Tuning a nanobody against an Acinetobacter DUF427 protein

A phenylalanine that follows two serines in a loop is the landmark of this site on a DUF427 domain-containing protein from an unclassified Acinetobacter. The structures and binding outcomes here are all predictions, with no affinity measurements behind them.

Target, possibly one domain of the protein: MYSKDYFIKTDERNTPVTIIRDGGIWGAACIHRVYINNKKVFALKPNERATVYLSPQEYEIKVDLAASSFCPYSQVEEMINLEPNSQHTYRIASTLSVNEALQLIKVN

Starting nanobody: EVKLVESGGGLVQPGGSLRLSCAASGSDRTIDYYGWYRQTPGKQRDLVADILESGLAGYGDSVKGRFTISRDNTKNTVYLQMNSLKPEDTAVYYCYGFLGIFGEYWGQGTQVTVSS

The predicted pose of the binder on its target:
């Protein structure tokens, strides 16, 4: 079950954070699941994006690949700090590294 | 709201066959990815087989050559043909479906028991 509360902008949670999944080298069967403070929030197909609204504080963003016959398990975690009156965009990018298949890249 | 309902489980002797079905209801769109997983008590769910919308299929090493996954997109249904069943195949079998930002879904499971 996904946590849907973050998709609703509120007075407390008004800082937009957009997560974009690149097309990358992974196919649709390589499901990218996005977690905020260990809560599963959404999952992305290639070239999909989602915007959530968070409070201006520190969060752990995790992305993992659901293990499948088409995709080995991998994950990446980043601590992000949101300033008031800001907006943030991150891309989930594939790497060619065997040990670090995923990156979260701040776009601005 | 998407629902996945498994059927076709049961008790079978070693060397026998079963065919599992998983029907997806509540969605106008074709499921992007189906997976069959299995779980024995005290263990995590293991991937058995999976299949893309295109029909491209993959299998876990322990079932390769014995199990066949297929799908019928017109019925929003995925199948698992299980041949040459072994006692080690005894588990609850779960259907998994993925629809991107519209979510991921699990069936409630169907028991398969392979025993003399």
């Amino acid at each position: 079950m996904y946590s849907k509360d973050y998709f609703i902008k509120t007075d407390e949670r008004n800082t937009p954070v957009t997560i974009i999944r690149d097309g990358g080298i992974w196919g649709a069967a390589c499901i990218h699941r996005v977690y905020i403070n260990n809560k599963k929030v959404f999952a992305l197909k290639p070239n999909e994006r989602a915007t959530v609204y968070l409070s201006p504080q520190e969060y752990e963003i995790k992305v993992d690949l659901a293990a499948s016959s088409f995709c080995p398990y991998s994950q990446v975690e980043e601590m992000i700090n949101l300033e008031p009156n800001s907006q943030h965009t991150y891309r989930i990018a594939s790497t060619l590294s065997v040990n670090e298949a995923l990156q979260l890249i701040k776009v601005n | 709201e998407v629902k996945l309902v498994e059927s076709g489980g049961g008790l079978v002797q070693p060397g026998g066959s079963l065919r599992l079905s998983c029907a997806a209801s509540g969605s106008d769109r074709t499921i992007d990815y189906y997976g069959w997983y299995r779980q024995t008590p005290g263990k995590q769910r293991d991937l058995v087989a999976d299949i893309l919308e295109s029909g491209l299929a993959g299998y876990g090493d322990s079932v390769k050559g014995r199990f066949t996954i297929s799908r019928d997109n017109t019925k929003n249904t995925v199948y698992l043909q299980m041949n040459s069943l072994k006692p080690e195949d005894t588990a609850v079998y779960y259907c998994y479906g993925f629809l991107g930002i519209f979510g991921e879904y699990w069936g409630q499971g169907t028991q398969v028991t392979v025993s003399s």

Numbering runs sequentially along each chain, not by an antibody scheme, and changes always refer to the binder. Initially, binder Y33, D50, L52 and L56 gather around that phenylalanine, target F70, while CDR3 lies along the strand carrying target A43. Each trial is compared with the current lead, beginning with this starting design.

1. F102W leaves predicted binding essentially unchanged. Neither ring at this CDR3 position holds a steady contact with the target, so the larger one apparently has nothing to grip. The change is dropped.

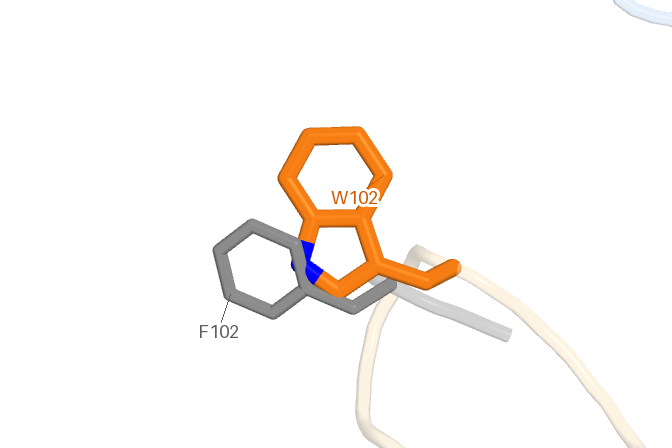
F102W, with no target residue near enough to draw; close-ups show old side chains in gray, new ones in orange and target residues in blue. Only one of the repeated predictions is pictured each time, with dashes for its possible hydrogen bonds; a bond that most other predictions lack is treated as absent in the text.

2. With L52N, the modelled interface is about as good as before. In CDR2, leucine touches target A29 and F70, whereas the polar asparagine keeps only F70. The A29 contact seems dispensable, and the starting design remains the current lead.

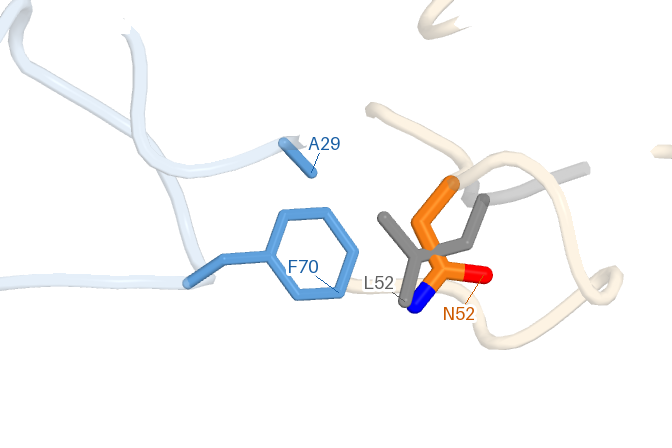
L52N beside target A29 and F70.

3. F98W+F102W is neither favored nor disfavored by the calculation. In CDR3, W98 covers target I31, A43 and K45 just as phenylalanine does, and W102 now reaches target K4 and F7. Binder R29 also comes near the like charge of target K45, possibly offsetting any gain. Neither change is kept.

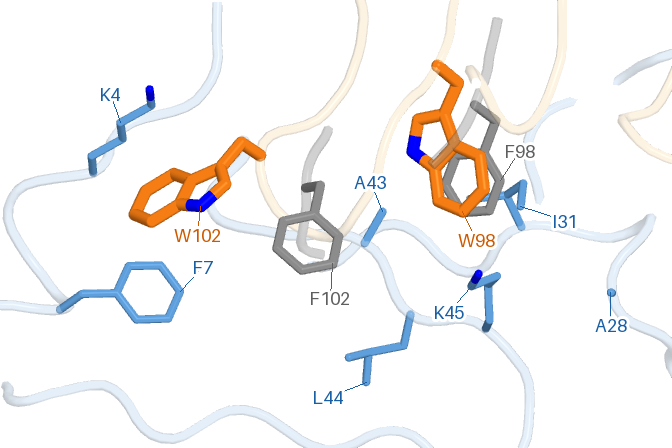
F98W+F102W with target K4, F7, I31, A43 and K45.

4. G58Y+E104L is predicted to impair binding severely, leaving no reliable pose. G58 in CDR2 grazes target S69 and F70, where a tyrosine may not fit. Leucine at 104 in CDR3 cannot replace glutamate's salt bridge to target K40. Either could be responsible, and both are discarded.

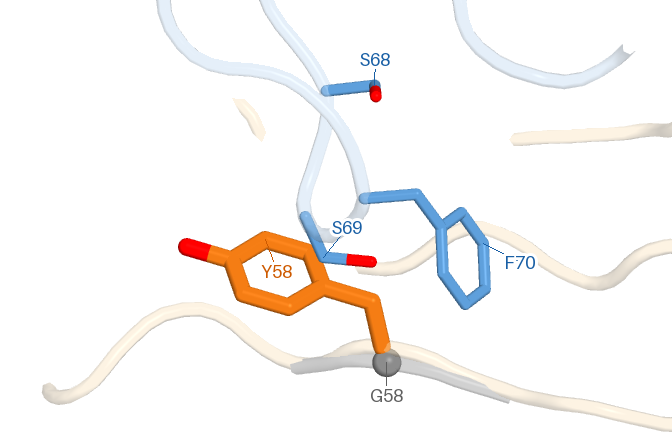
G58Y laid onto the earlier pose, near target S68, S69 and F70.

5. D50Y is strongly disfavored by the calculation. This CDR2 aspartate hydrogen-bonds to the side chain and backbone of target S69 and rests against F70; with tyrosine, the binder cannot be placed with confidence. A bulky ring probably cannot reproduce that short-range polar fit, so D50 stays.

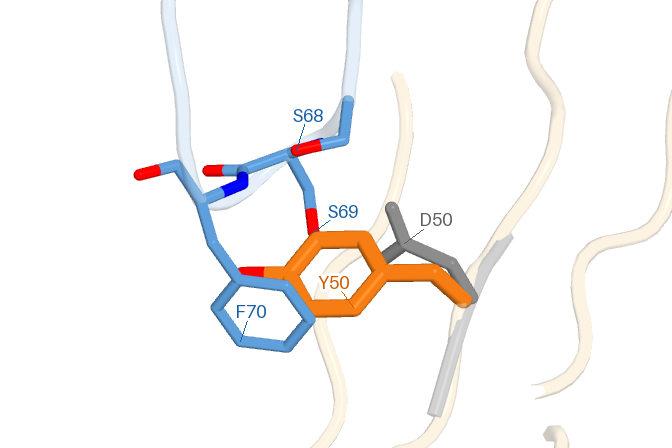
D50Y superimposed on the earlier pose at target S68, S69 and F70.

6. L52N+F98W+I101F is predicted to improve binding. In CDR3, F101 preserves isoleucine's backbone hydrogen bond to target A43 and adds packing against target F7, F42, L44 and A50, a hydrophobic patch well suited to a ring. W98 picks up target L44, N52 retains F70, and the unchanged binder F102 settles against target Y2, K4 and F42. Given trials 2 and 3, I101F is the likeliest driver, though it is never tested alone. This becomes the current lead.

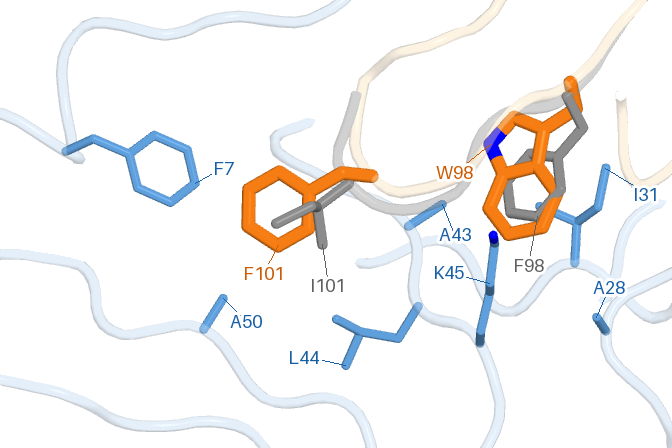
I101F+F98W among target F7, I31, A43, L44, K45 and A50.

7. N52K is predicted to destabilize the complex greatly. Asparagine sits against target F70, but the lysine variant has no dependable pose. Since both leucine and asparagine are tolerated, lysine's length or charge is the likely problem. N52 is retained.

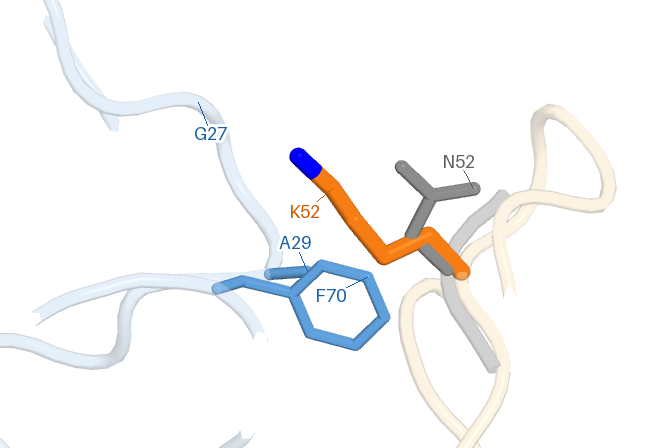
N52K overlaid on the earlier pose, near target G27, A29 and F70.

8. Under Y33D+D50L, the modelled interface deteriorates sharply and no convincing pose survives. Y33 in CDR1 spans target A29, I31, S68 and F70, a largely nonpolar surface that should suit aspartate poorly. Leucine at 50 has no side-chain group to hydrogen-bond with target S69. Their effects cannot be separated, and the pair is rejected.

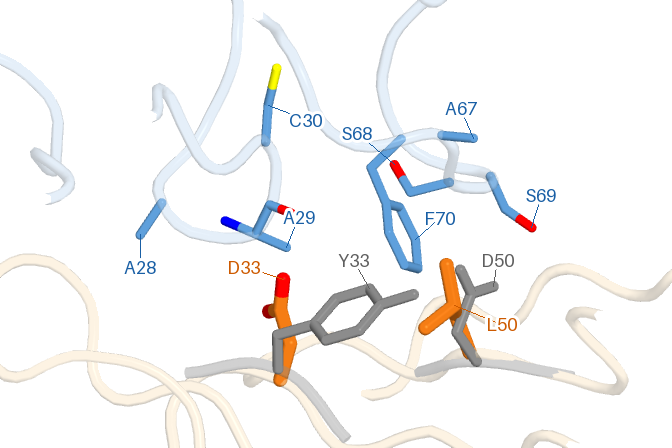
Y33D+D50L placed on the earlier pose, with target A29, S68, S69 and F70.

9. For N52L+W98K+F101L, predicted binding is greatly reduced, with the pose left uncertain. Lysine would put a positive charge where W98 covers target I31, L44 and the positive K45, while leucine offers less surface than F101 to target F7 and F42. These are more plausible causes than restoring the previously tolerated L52. The current lead stands.

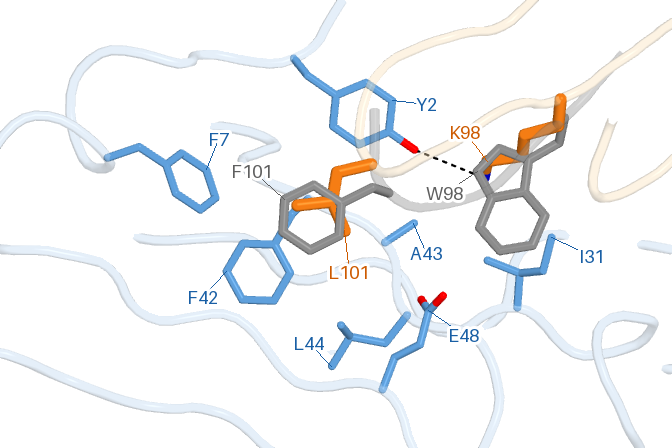
F101L+W98K with target F7, I31, F42, A43 and L44.

10. D32L+I51V+Y96V is heavily disfavored and yields no trustworthy pose. The changes remove the salt bridge from D32 in CDR1 to target K45, shorten a CDR2 residue that only brushes target F70, and take away the CDR3 ring lying on target I31. Losing the charge pair or the ring could explain it. Nothing carries forward.

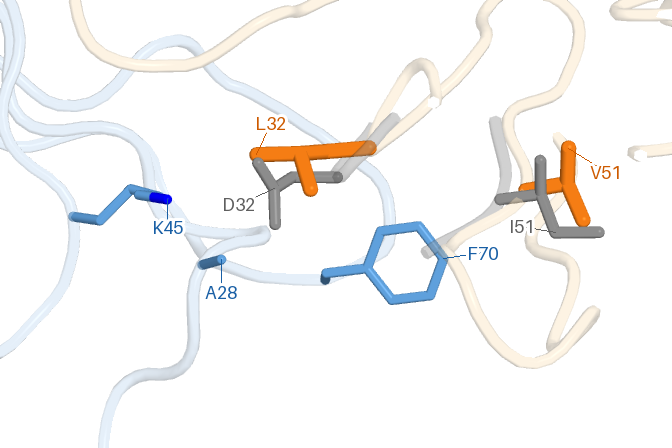
D32L+I51V near target A28, K45 and F70.

11. F102W is predicted to stabilize the complex. Tryptophan keeps phenylalanine's packing on target Y2, K4, F7 and F42 and adds a hydrogen bond to the backbone of target V41, presumably through its indole NH. The same change is neutral in trial 1, which suggests that it pays only once the trial 6 changes seat this part of CDR3. W102 joins the current lead.

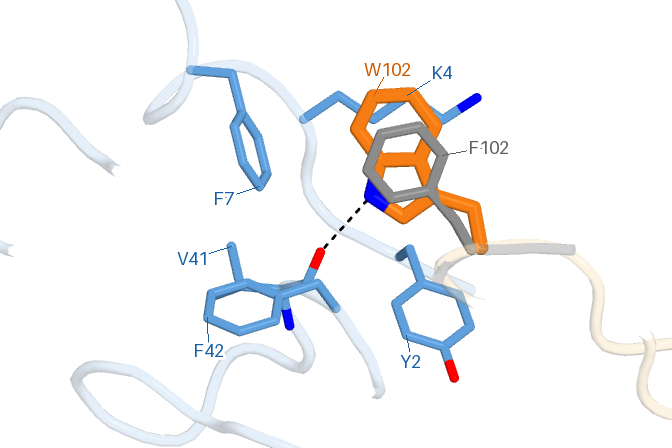
F102W amid target Y2, K4, F7, V41 and F42.

12. With L56R+L99N, the modelled interface improves. Arginine in CDR2 lies against target F70 as leucine does, and position 99 in CDR3 only skims target K45 before and after. Arginine can form a cation–π interaction with a ring, but the contacts neither explain the gain nor show which change supplies it. Both enter the current lead.

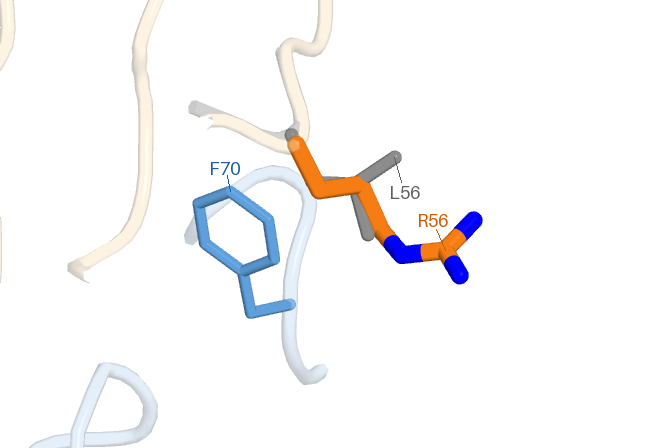
L56R next to target F70.

13. W98F+W102I is predicted to impair binding substantially. F98 holds target I31 and K45 but lets go of A43 and L44. I102 touches only target F42, giving up Y2, K4, F7 and the hydrogen bond to V41. The smaller side chains appear to underfill this surface, so both tryptophans stay.

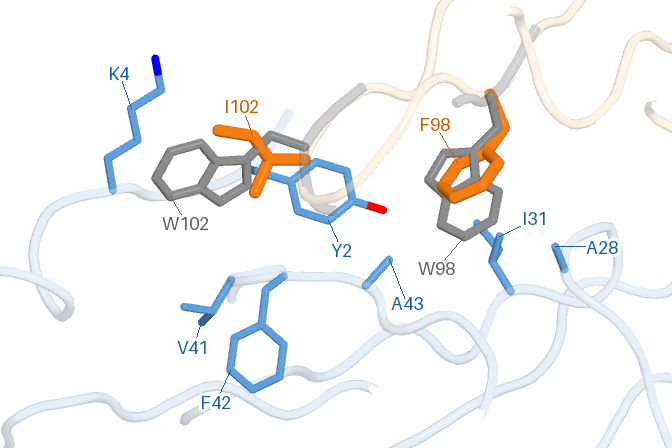
W102I+W98F with target Y2, K4, I31, V41, F42 and A43.

14. Predicted binding falls steeply with R56L+E104W, and no pose is credible. L56 is compatible with earlier complexes, so suspicion falls mainly on replacing E104, which packs against target Y2 and pairs with K40. Trial 4 agrees, though neither isolates that position. The pair is set aside.

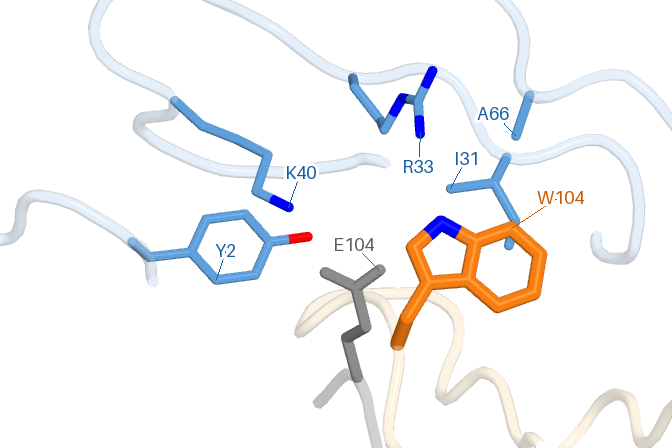
E104W mapped onto the earlier pose, near target Y2, R33 and K40.

15. N52L+F101I+W102F is strongly disfavored. L52 regains target A29, but I101 keeps only target F42 and the backbone bond to A43, while F102 keeps only target K4 and F7. Binder D32 and Y33 also lose some packing. The pattern suggests that F101 and W102 support each other, and the current lead is unchanged.

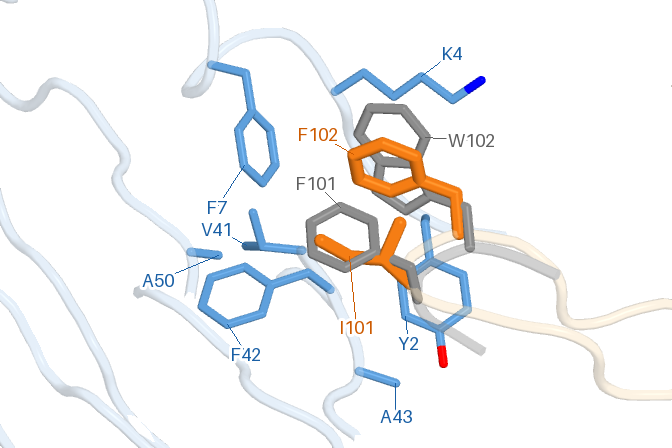
F101I+W102F with target Y2, K4, F7, V41, F42, A43 and A50.

16. G58D is predicted to destabilize the complex markedly. Glycine just reaches target S69, whereas aspartate finds no steady partner; the pose shifts and binder F101 slips off target L44. As with tyrosine in trial 4, there may be too little room for the side chain. G58 is kept.

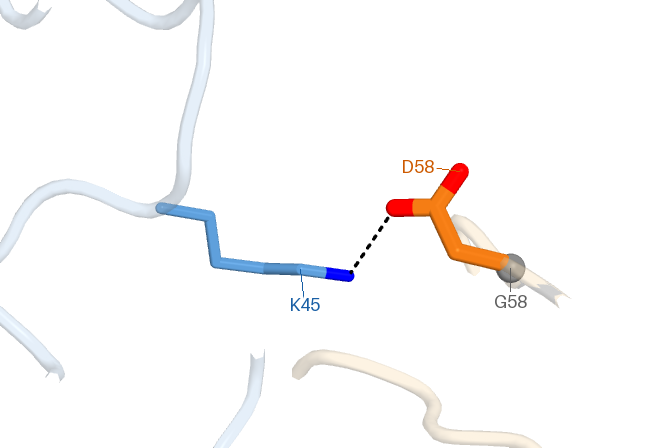
G58D with target K45, the old binder laid onto the new pose.

The best design is the one from trial 12, carrying L52N+L56R+F98W+L99N+I101F+F102W. Its interface is modelled with confidence, and its predicted binding is far better than the starting design's.

Final sequence: EVKLVESGGGLVQPGGSLRLSCAASGSDRTIDYYGWYRQTPGKQRDLVADINESGRAGYGDSVKGRFTISRDNTKNTVYLQMNSLKPEDTAVYYCYGWNGFWGEYWGQGTQVTVSS

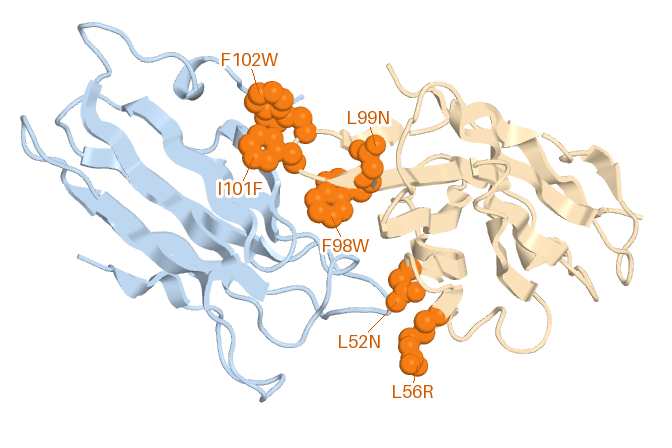
The final complex, with the target pale blue, the binder pale orange and side chains that differ from the start as orange spheres.

For this target, the predictions favor large aromatics in CDR3: W98 over target I31 and L44, F101 against target F7 and F42, and W102 beside target Y2 and K4, hydrogen-bonding to V41. Around target S69 and F70, they favor Y33 for packing, D50 for hydrogen bonds, asparagine or leucine at 52, and glycine at 58. R56 and N99 are favored as a pair. Binder D32 and E104, which meet target K45 and K40, and Y96 on target I31 look worth keeping, although they are only replaced in combinations. Avoid shrinking the CDR3 rings, removing those acids, placing lysine at 52, or crowding positions 50 and 58.